# Reading a Binder Interface Through Single Mutations: Carbohydrate-Binding Module Family 35 Protein

The target is the carbohydrate-binding module family 35 protein from *Cylindrobasidium torrendii*.

Target sequence: MLLAFVWRAAAIVENRTIDNRNGDSHTFAIPVYRPGNVWHGKGCTTCAISPDENKAYDGTWSAATYRPNRMSSLNISFSFEGTSLWVFFILENGQKPGITENTAVSFTIDGNPDGNFVHLPEAGKGLQYNALVYSRTGLRQGQHDFLIDTTGDQEAWVNFDYAIYT

Starting binder sequence: MKLSERMKKLEKKLKKLFENFQENLEQIQENIKKAGLSEEEAEELAENHFAAQMASLQRKMKREIEKFLKQ

In silico complex, binder last:
Amino acid sequence: MLLAFVWRAAAIVENRTIDNRNGDSHTFAIPVYRPGNVWHGKGCTTCAISPDENKAYDGTWSAATYRPNRMSSLNISFSFEGTSLWVFFILENGQKPGITENTAVSFTIDGNPDGNFVHLPEAGKGLQYNALVYSRTGLRQGQHDFLIDTTGDQEAWVNFDYAIYT
Amino acid sequence: MKLSERMKKLEKKLKKLFENFQENLEQIQENIKKAGLSEEEAEELAENHFAAQMASLQRKMKREIEKFLKQ
């Protein structure tokens, strides 16, 4: 049973993933980050929140803080061809004064709103990896444009790690 | 650095990569349950997530082995 599952997964080694920095495993397209100058990953010495590169997917992440007094939106966009999409973030649970640690995003697919995700830090927990923030199946087969954004009057921390599509 | 010390460092890195891989698989099972997916949706996601994590582990191990062989 487990061996058959492993063999099937190994046959899908070319599965379709979108890494925040390394891009789409099939098309090589890189997600677009806006504003462009506020996103940070591995190697940031000034960042208050530092994920463990050994736990992040492919050792990478792209993180930014939405600041309504400095930007009108914070967003990530990419395209994929398929019928299902799953998106994974890293979430923070710190309780440090003055550090934006909550996550809040909205999702749009093909120009249509498709849900949101909110996370408030949970005392006593560390960073959460592989956090499933979006799950959609049953899309029409074809090309889809996907947007992750934060707007409004409250700060939010966003850390995109990777997505999987089929 | 001596070859034996370099081999021990490589072994520790590969072991840590595998341990992190195992932890990620355990964590996703918890996250899938919290998402409230149907049994079919959960199984499909778990299958695809396992494949993605295996591919990432293979790339990470290949990178470490290539670094070792270069020096």

Every structure here is a computer model, and every effect on binding is an estimate drawn from such models; none has been tested at the bench.

## R59H

The first parent is the starting binder itself. The mutation R59H, in the binder's second helix, makes a variant that is inferior to it by the score, so the parent stays. In the parent, Arg59 hydrogen-bonds to the target's Tyr57 and forms a salt bridge with the target's Asp58. His59 keeps only a marginal contact with Asp58. A likely reason is charge: arginine is reliably positive, whereas histidine is shorter and often neutral, so it is a weaker partner for an acidic residue. Binder Asn20 also loses its packing against target Asn54.

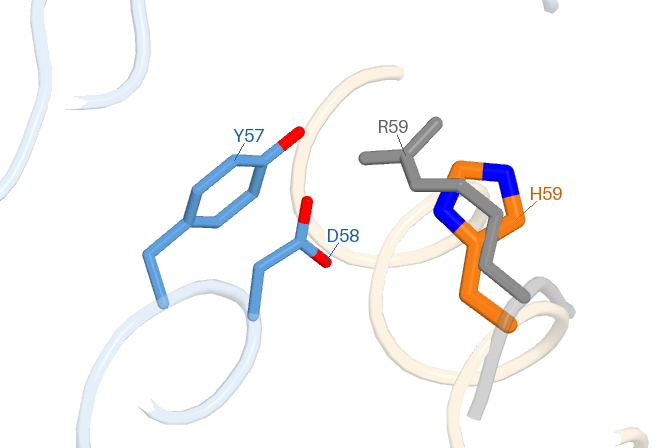
Close-up of R59H, with the old side chain in gray, the new one in orange, and the target's Tyr57 and Asp58 in blue. In every panel, a dashed line is a polar contact in that particular model; the text goes by what most predictions agree on, which may be fewer bonds.

## N24D

N24D changes an amide to an acid in the binder's first helix. Predicted binding is unchanged, and the parent is kept. Asn24 both hydrogen-bonds to and packs against the target's Asn130; Asp24 keeps the hydrogen bond but not the packing. Asparagine and aspartate are close in size and both polar, which probably explains why the swap matters so little. Binder Asn20 again loses its packing on target Asn54, here without any predicted cost.

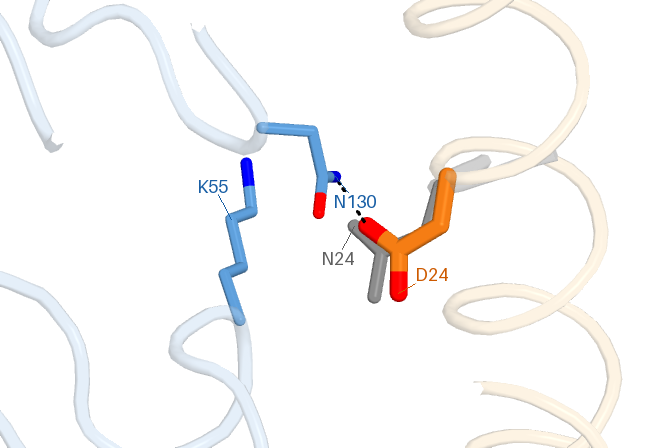
Close-up of N24D, with the target's Lys55 and Asn130.

## F50Q

With F50Q, a large aromatic side chain in the second helix gives way to a polar one. The model rates the variant about as likely to bind as the parent, which is not replaced. Neither Phe50 nor Gln50 holds a lasting contact with the target, so even this marked change in chemistry has little to act on at the interface. The one listed difference lies elsewhere: the packing of binder Asn20 on target Asn54 is lost once more.

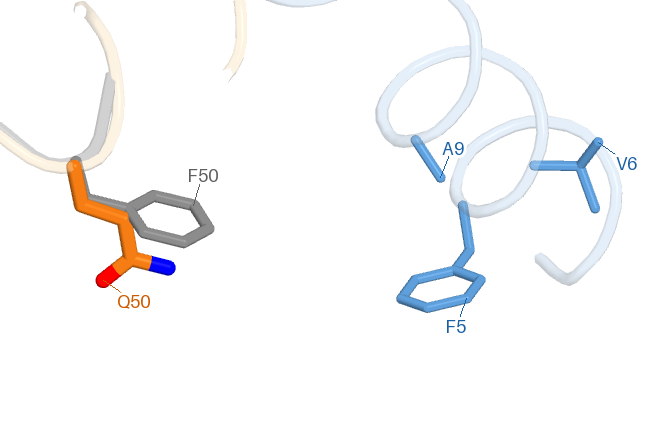
Close-up of F50Q, with the target's Phe5, Val6 and Ala9.

## E47Y

E47Y replaces an acid with an aromatic residue in the second helix. It is predicted to be tolerated, with no clear change from the parent, which remains in place. Glu47 packs against the target's Arg8 and forms a salt bridge with it. Tyr47 gives up that pairing and packs on the target's Val13 instead. The new nonpolar contact may roughly offset the lost charge pair. Two other binder contacts disappear: Asn20 with target Asn54, and the packing of His49 on target Tyr162.

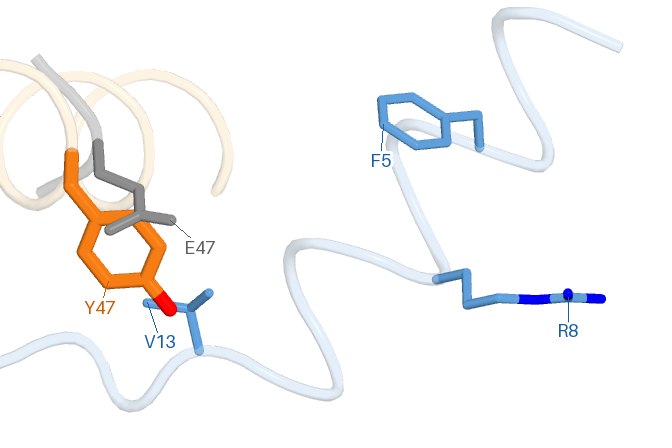
Close-up of E47Y, with the target's Phe5, Arg8 and Val13.

## A52V

A52V adds a little nonpolar bulk in the middle of the second helix. The modelled interface neither improves nor deteriorates overall, and the parent carries on. Ala52 packs on the target's Tyr57 and Ile164, and its backbone hydrogen-bonds to Tyr57. Val52 keeps both packing contacts and adds Thr17, but the backbone hydrogen bond is gone. Around it, binder Glu44 gains a hydrogen bond to target Ser84, while Ser56 loses one to Asp58 and His49 loses its packing on Tyr162. Gains and losses seem to balance.

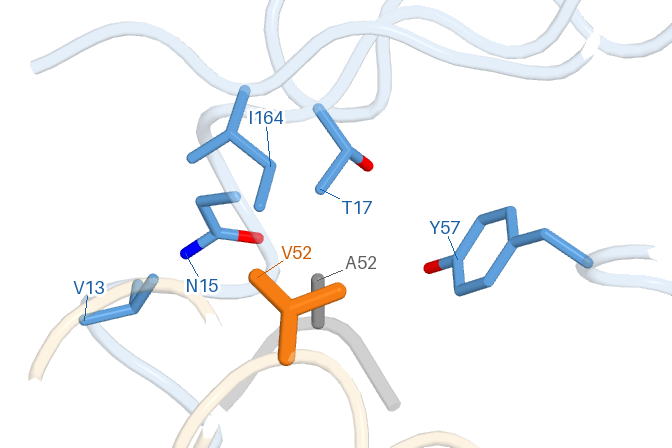
Close-up of A52V, with the target's Val13, Asn15, Thr17, Tyr57 and Ile164.

## E41D

E41D shortens an acidic side chain near the start of the second helix. By the score, this variant is level with the parent and does not displace it. Glu41 makes only slight contact with the target's Thr137, whereas Asp41 packs on it and hydrogen-bonds to it. Binder Gln58 also gains packing on target Trp7. The contacts look better, yet the prediction does not move, and the model gives no clear reason why. One added hydrogen bond is evidently no guarantee of a better estimate.

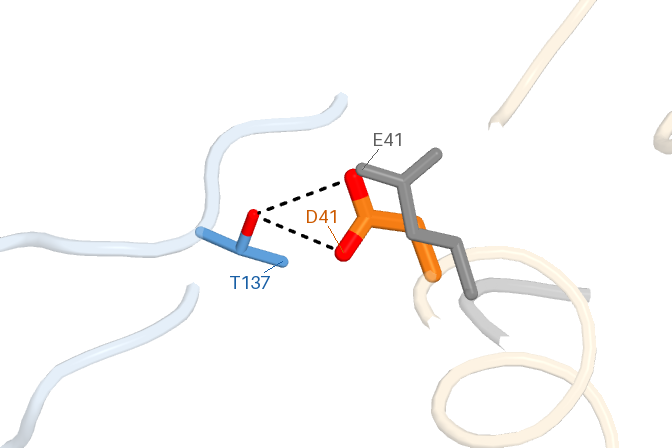
Close-up of E41D, with the target's Thr137.

## N20S

N20S trades an amide for a small hydroxyl in the first helix. This variant is superior by the score and becomes the new parent. Asn20 packs on the target's Asn54 and hydrogen-bonds to its backbone. Ser20 loses that hydrogen bond but packs on both Asn54 and Lys55, and binder Lys16 now packs on Asn54 as well. The smaller side chain may let the helix and this target loop fit together more closely. The gain comes even though binder Gln27 loses a hydrogen bond to target Asn130.

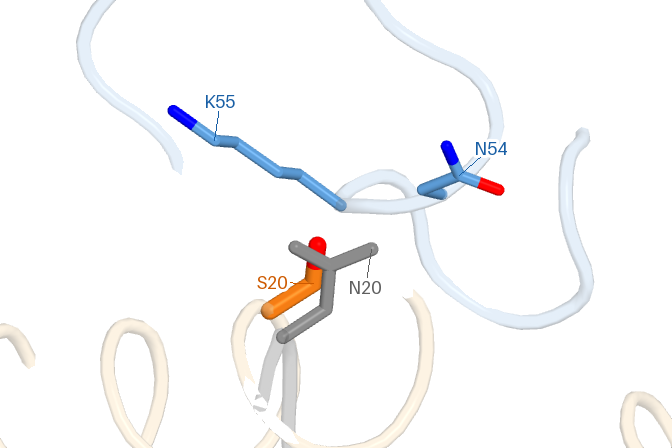
Close-up of N20S, with the target's Asn54 and Lys55.

## S56G

S56G, now made in the N20S parent, strips the side chain from a second-helix position. Predicted binding is reduced, and the N20S parent stays. Ser56 packs on the target's Tyr57 and hydrogen-bonds to Asp58, through both that residue's backbone and its side chain. Gly56 only grazes the same two residues. Without a hydroxyl, glycine cannot replace the side-chain hydrogen bonds, which is the probable cause. Binder His49 also loses its hydrogen bond to target Asn130.

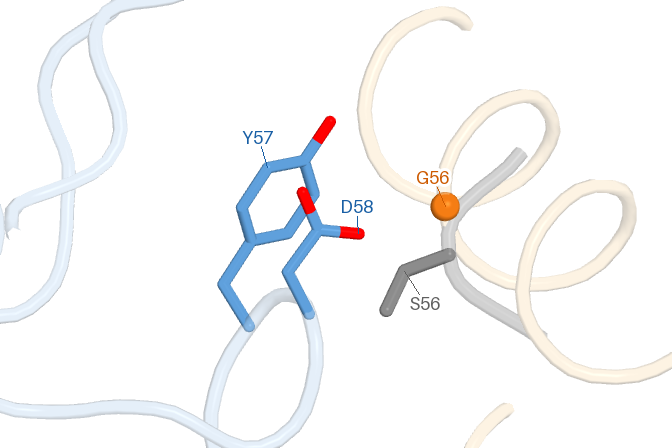
Close-up of S56G, with the target's Tyr57 and Asp58.

## Q27M

Q27M exchanges a polar side chain for a nonpolar one of similar length in the first helix. The variant is less likely to bind, by the model, so the parent is retained. Gln27 packs on the target's Tyr129 and hydrogen-bonds to its backbone; Met27 preserves the packing alone. Because the packing survives and no other contact change is listed, the missing hydrogen bond is the natural suspect: methionine has no amide with which to make it.

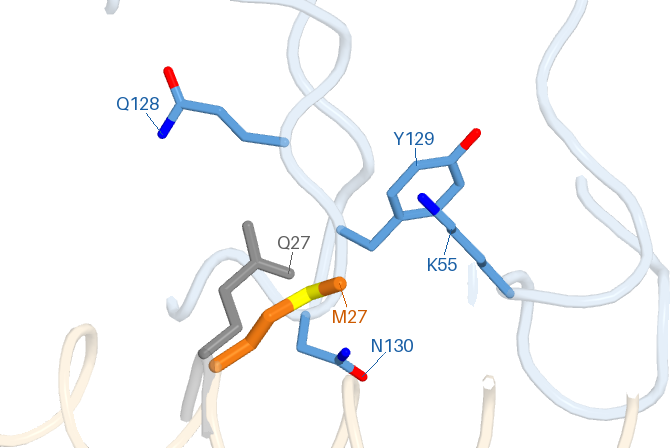
Close-up of Q27M, with the target's Lys55, Gln128, Tyr129 and Asn130.

## Q53R

Q53R puts a longer, positively charged side chain in the second helix. It is predicted to be damaging, and the parent holds its place. Gln53 hydrogen-bonds to the target's Asn130 and Tyr162. Arg53 keeps the bond to Asn130, loses the one to Tyr162, and picks up packing on Tyr57 and a hydrogen bond to the backbone of Lys55. The tally of contacts does not explain the decline. One possibility is that a bulky charge suits this spot less well than a neutral amide.

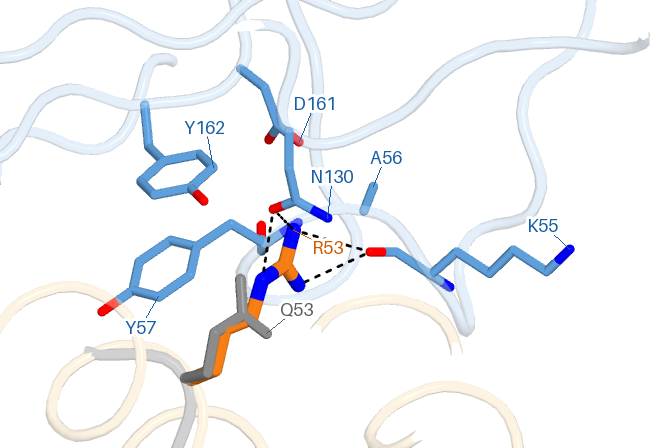
Close-up of Q53R, with the target's Lys55, Ala56, Tyr57, Asn130, Asp161 and Tyr162.

## N48A

N48A cuts a second-helix amide back to a methyl group. The modelled interface deteriorates, and the variant is set aside. Asn48 packs on the target's Trp86, a broad aromatic surface. Ala48 has only glancing contact with Trp86 and Ile164. The simplest inference is size: alanine is too short to cover the tryptophan as asparagine does. No other contact change is listed.

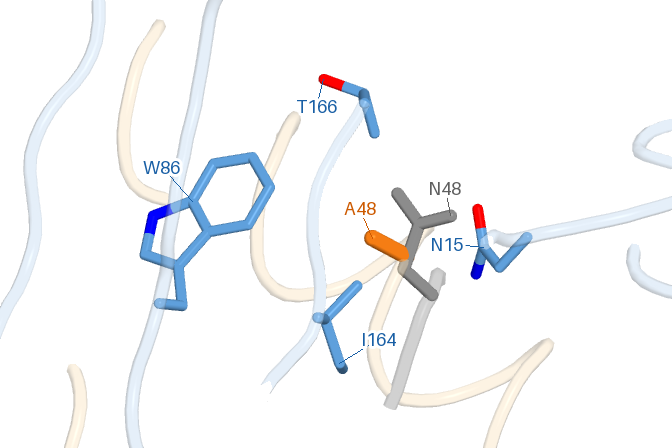
Close-up of N48A, with the target's Asn15, Trp86, Ile164 and Thr166.

## L45N

L45N places a polar amide where the second helix has a leucine. By the score it is far inferior, a large drop, and the parent is unchanged. Leu45 packs on the target's Trp86 and Leu132; Asn45 keeps Trp86 but loses Leu132. Contacts also fall away elsewhere on the binder: Asn24 no longer packs on Asn130, Ile28 no longer packs on Phe88, and His49 drops its hydrogen bond to Asn130. A polar side chain is probably a poor match for this nonpolar patch.

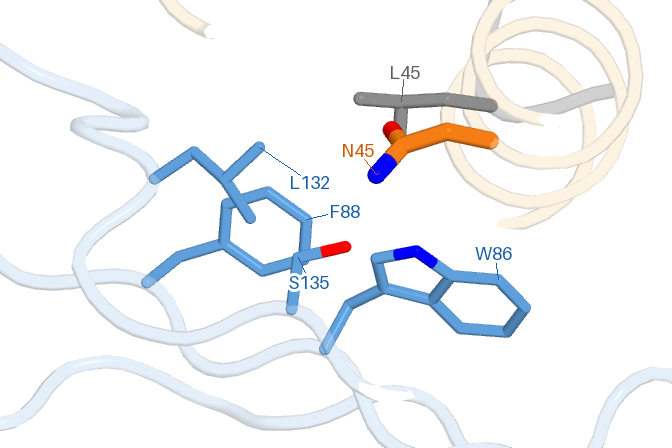
Close-up of L45N, with the target's Trp86, Phe88, Leu132 and Ser135.

## S56M

S56M returns to the serine of the second helix, this time with a long nonpolar replacement. Predicted binding is greatly reduced, and the parent remains. Met56 packs on both Tyr57 and Asp58 of the target, but both hydrogen bonds to Asp58 are lost. Packing evidently does not compensate, perhaps because a nonpolar chain is ill suited to an acidic neighbor. Binder Lys16 and Ser20 also lose their packing on Asn54, and His49 its packing on Tyr162, while Asn48 gains a hydrogen bond to Asn15.

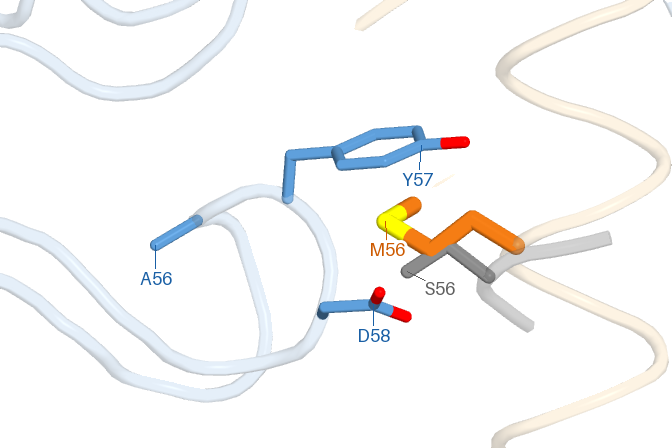
Close-up of S56M, with the target's Ala56, Tyr57 and Asp58.

## H49N

H49N substitutes a small amide for an aromatic ring in the second helix. The variant is more likely to bind, by the model, and N20S/H49N becomes the parent. His49 packs on the target's Phe88, Tyr162 and Ile164 and hydrogen-bonds to Asn130 and Tyr162. Asn49 keeps just the Tyr162 hydrogen bond and the Ile164 packing. Nearby, binder Ala51 gains packing on Asn15, and the backbone of Asn48 hydrogen-bonds to Asn15. Ile28 shifts its packing from Phe88 to Asn130, Asn24 loses its packing on Asn130, and Ser56 keeps only its bond to the Asp58 backbone. The contacts do not fully account for the gain; the smaller side chain may permit a better local fit.

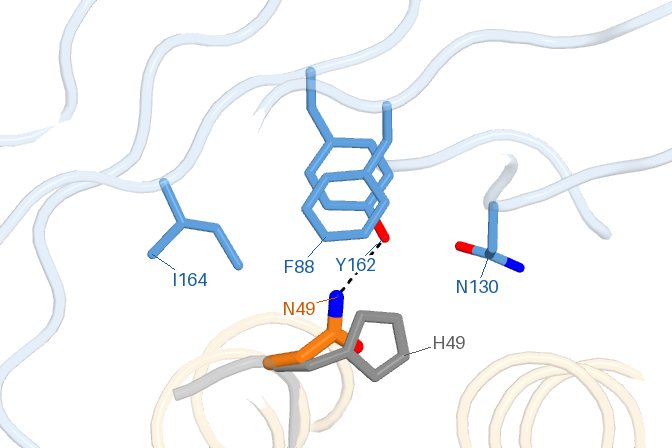
Close-up of H49N, with the target's Phe88, Asn130, Tyr162 and Ile164.

## E41K

E41K reverses the charge at position 41 of the second helix. Predicted binding is unchanged, and the N20S/H49N parent stands. Glu41 hydrogen-bonds to the target's Thr137 in this parent, whereas Lys41 has only passing contact with it. The backbone hydrogen bond from binder Asn48 to target Asn15 is lost too. That the estimate holds steady suggests that neither the hydrogen bond nor the charge counts for much here.

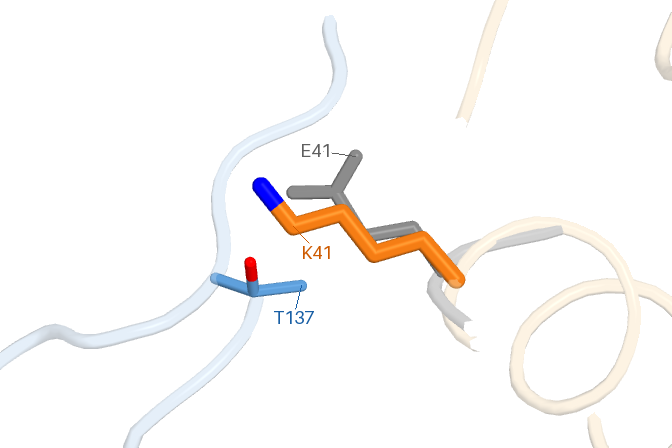
Close-up of E41K, with the target's Thr137.

## E41T

E41T tries a short, neutral side chain at the same position. It is predicted to be tolerated, no better and no worse than the parent, which is kept. Thr41 gives up the hydrogen bond to Thr137 and packs on the target's Trp86. Binder Glu44 gains a hydrogen bond to Thr166, but Asn48 loses its packing on Trp86, Ala52 its packing on Ile164, and Gln53 its hydrogen bond to Asn130. These exchanges may cancel out.

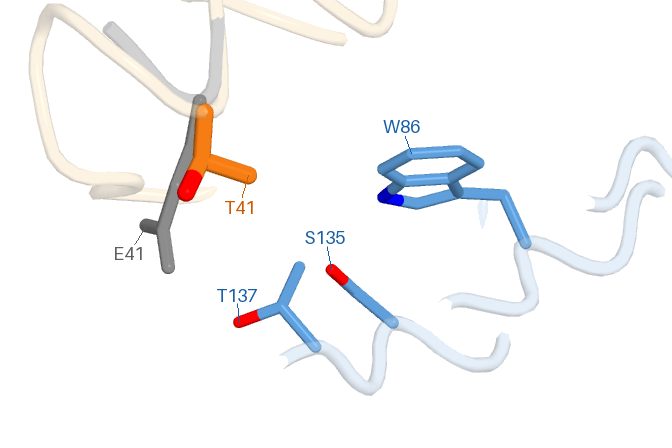
Close-up of E41T, with the target's Trp86, Ser135 and Thr137.

## The Final Design

The best design overall is N20S/H49N, predicted to be far superior to the starting binder.

Final binder sequence: MKLSERMKKLEKKLKKLFESFQENLEQIQENIKKAGLSEEEAEELAENNFAAQMASLQRKMKREIEKFLKQ

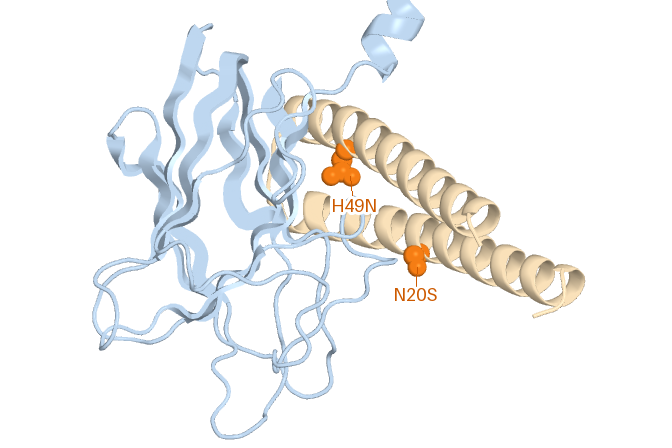
The whole final complex, with the target in pale blue, the binder in pale orange, and the side chains that differ from the start as orange spheres.

## What This Target Wants from a Binder

The predictions favor a second helix that is nonpolar at one point and polar around it. Position 45 should carry a nonpolar side chain such as leucine, facing the target's Trp86 and Leu132; asparagine there is costly. Position 48 favors asparagine over alanine, probably for its reach to Trp86, though E41T loses that same packing without a predicted penalty.

Around the target's Tyr57 and Asp58, polar and positive groups fare best. Position 56 wants a small hydroxyl, since both glycine and methionine lose ground, and position 59 favors arginine over histidine. Amides suit positions 27 and 53, where methionine and arginine, respectively, do worse.

Compact polar residues are favored at position 20, where serine surpasses asparagine, and at position 49, where asparagine surpasses histidine. Better fit is a plausible reason in both cases, not an established one.

Positions 24, 41, 47, 50 and 52 tolerate the changes tried, so they offer freedom more than leverage. The things to avoid are polar groups against the Trp86 and Leu132 patch, nonpolar replacements for side chains that hydrogen-bond to the target's loops, and the assumption that more contacts mean a better binder.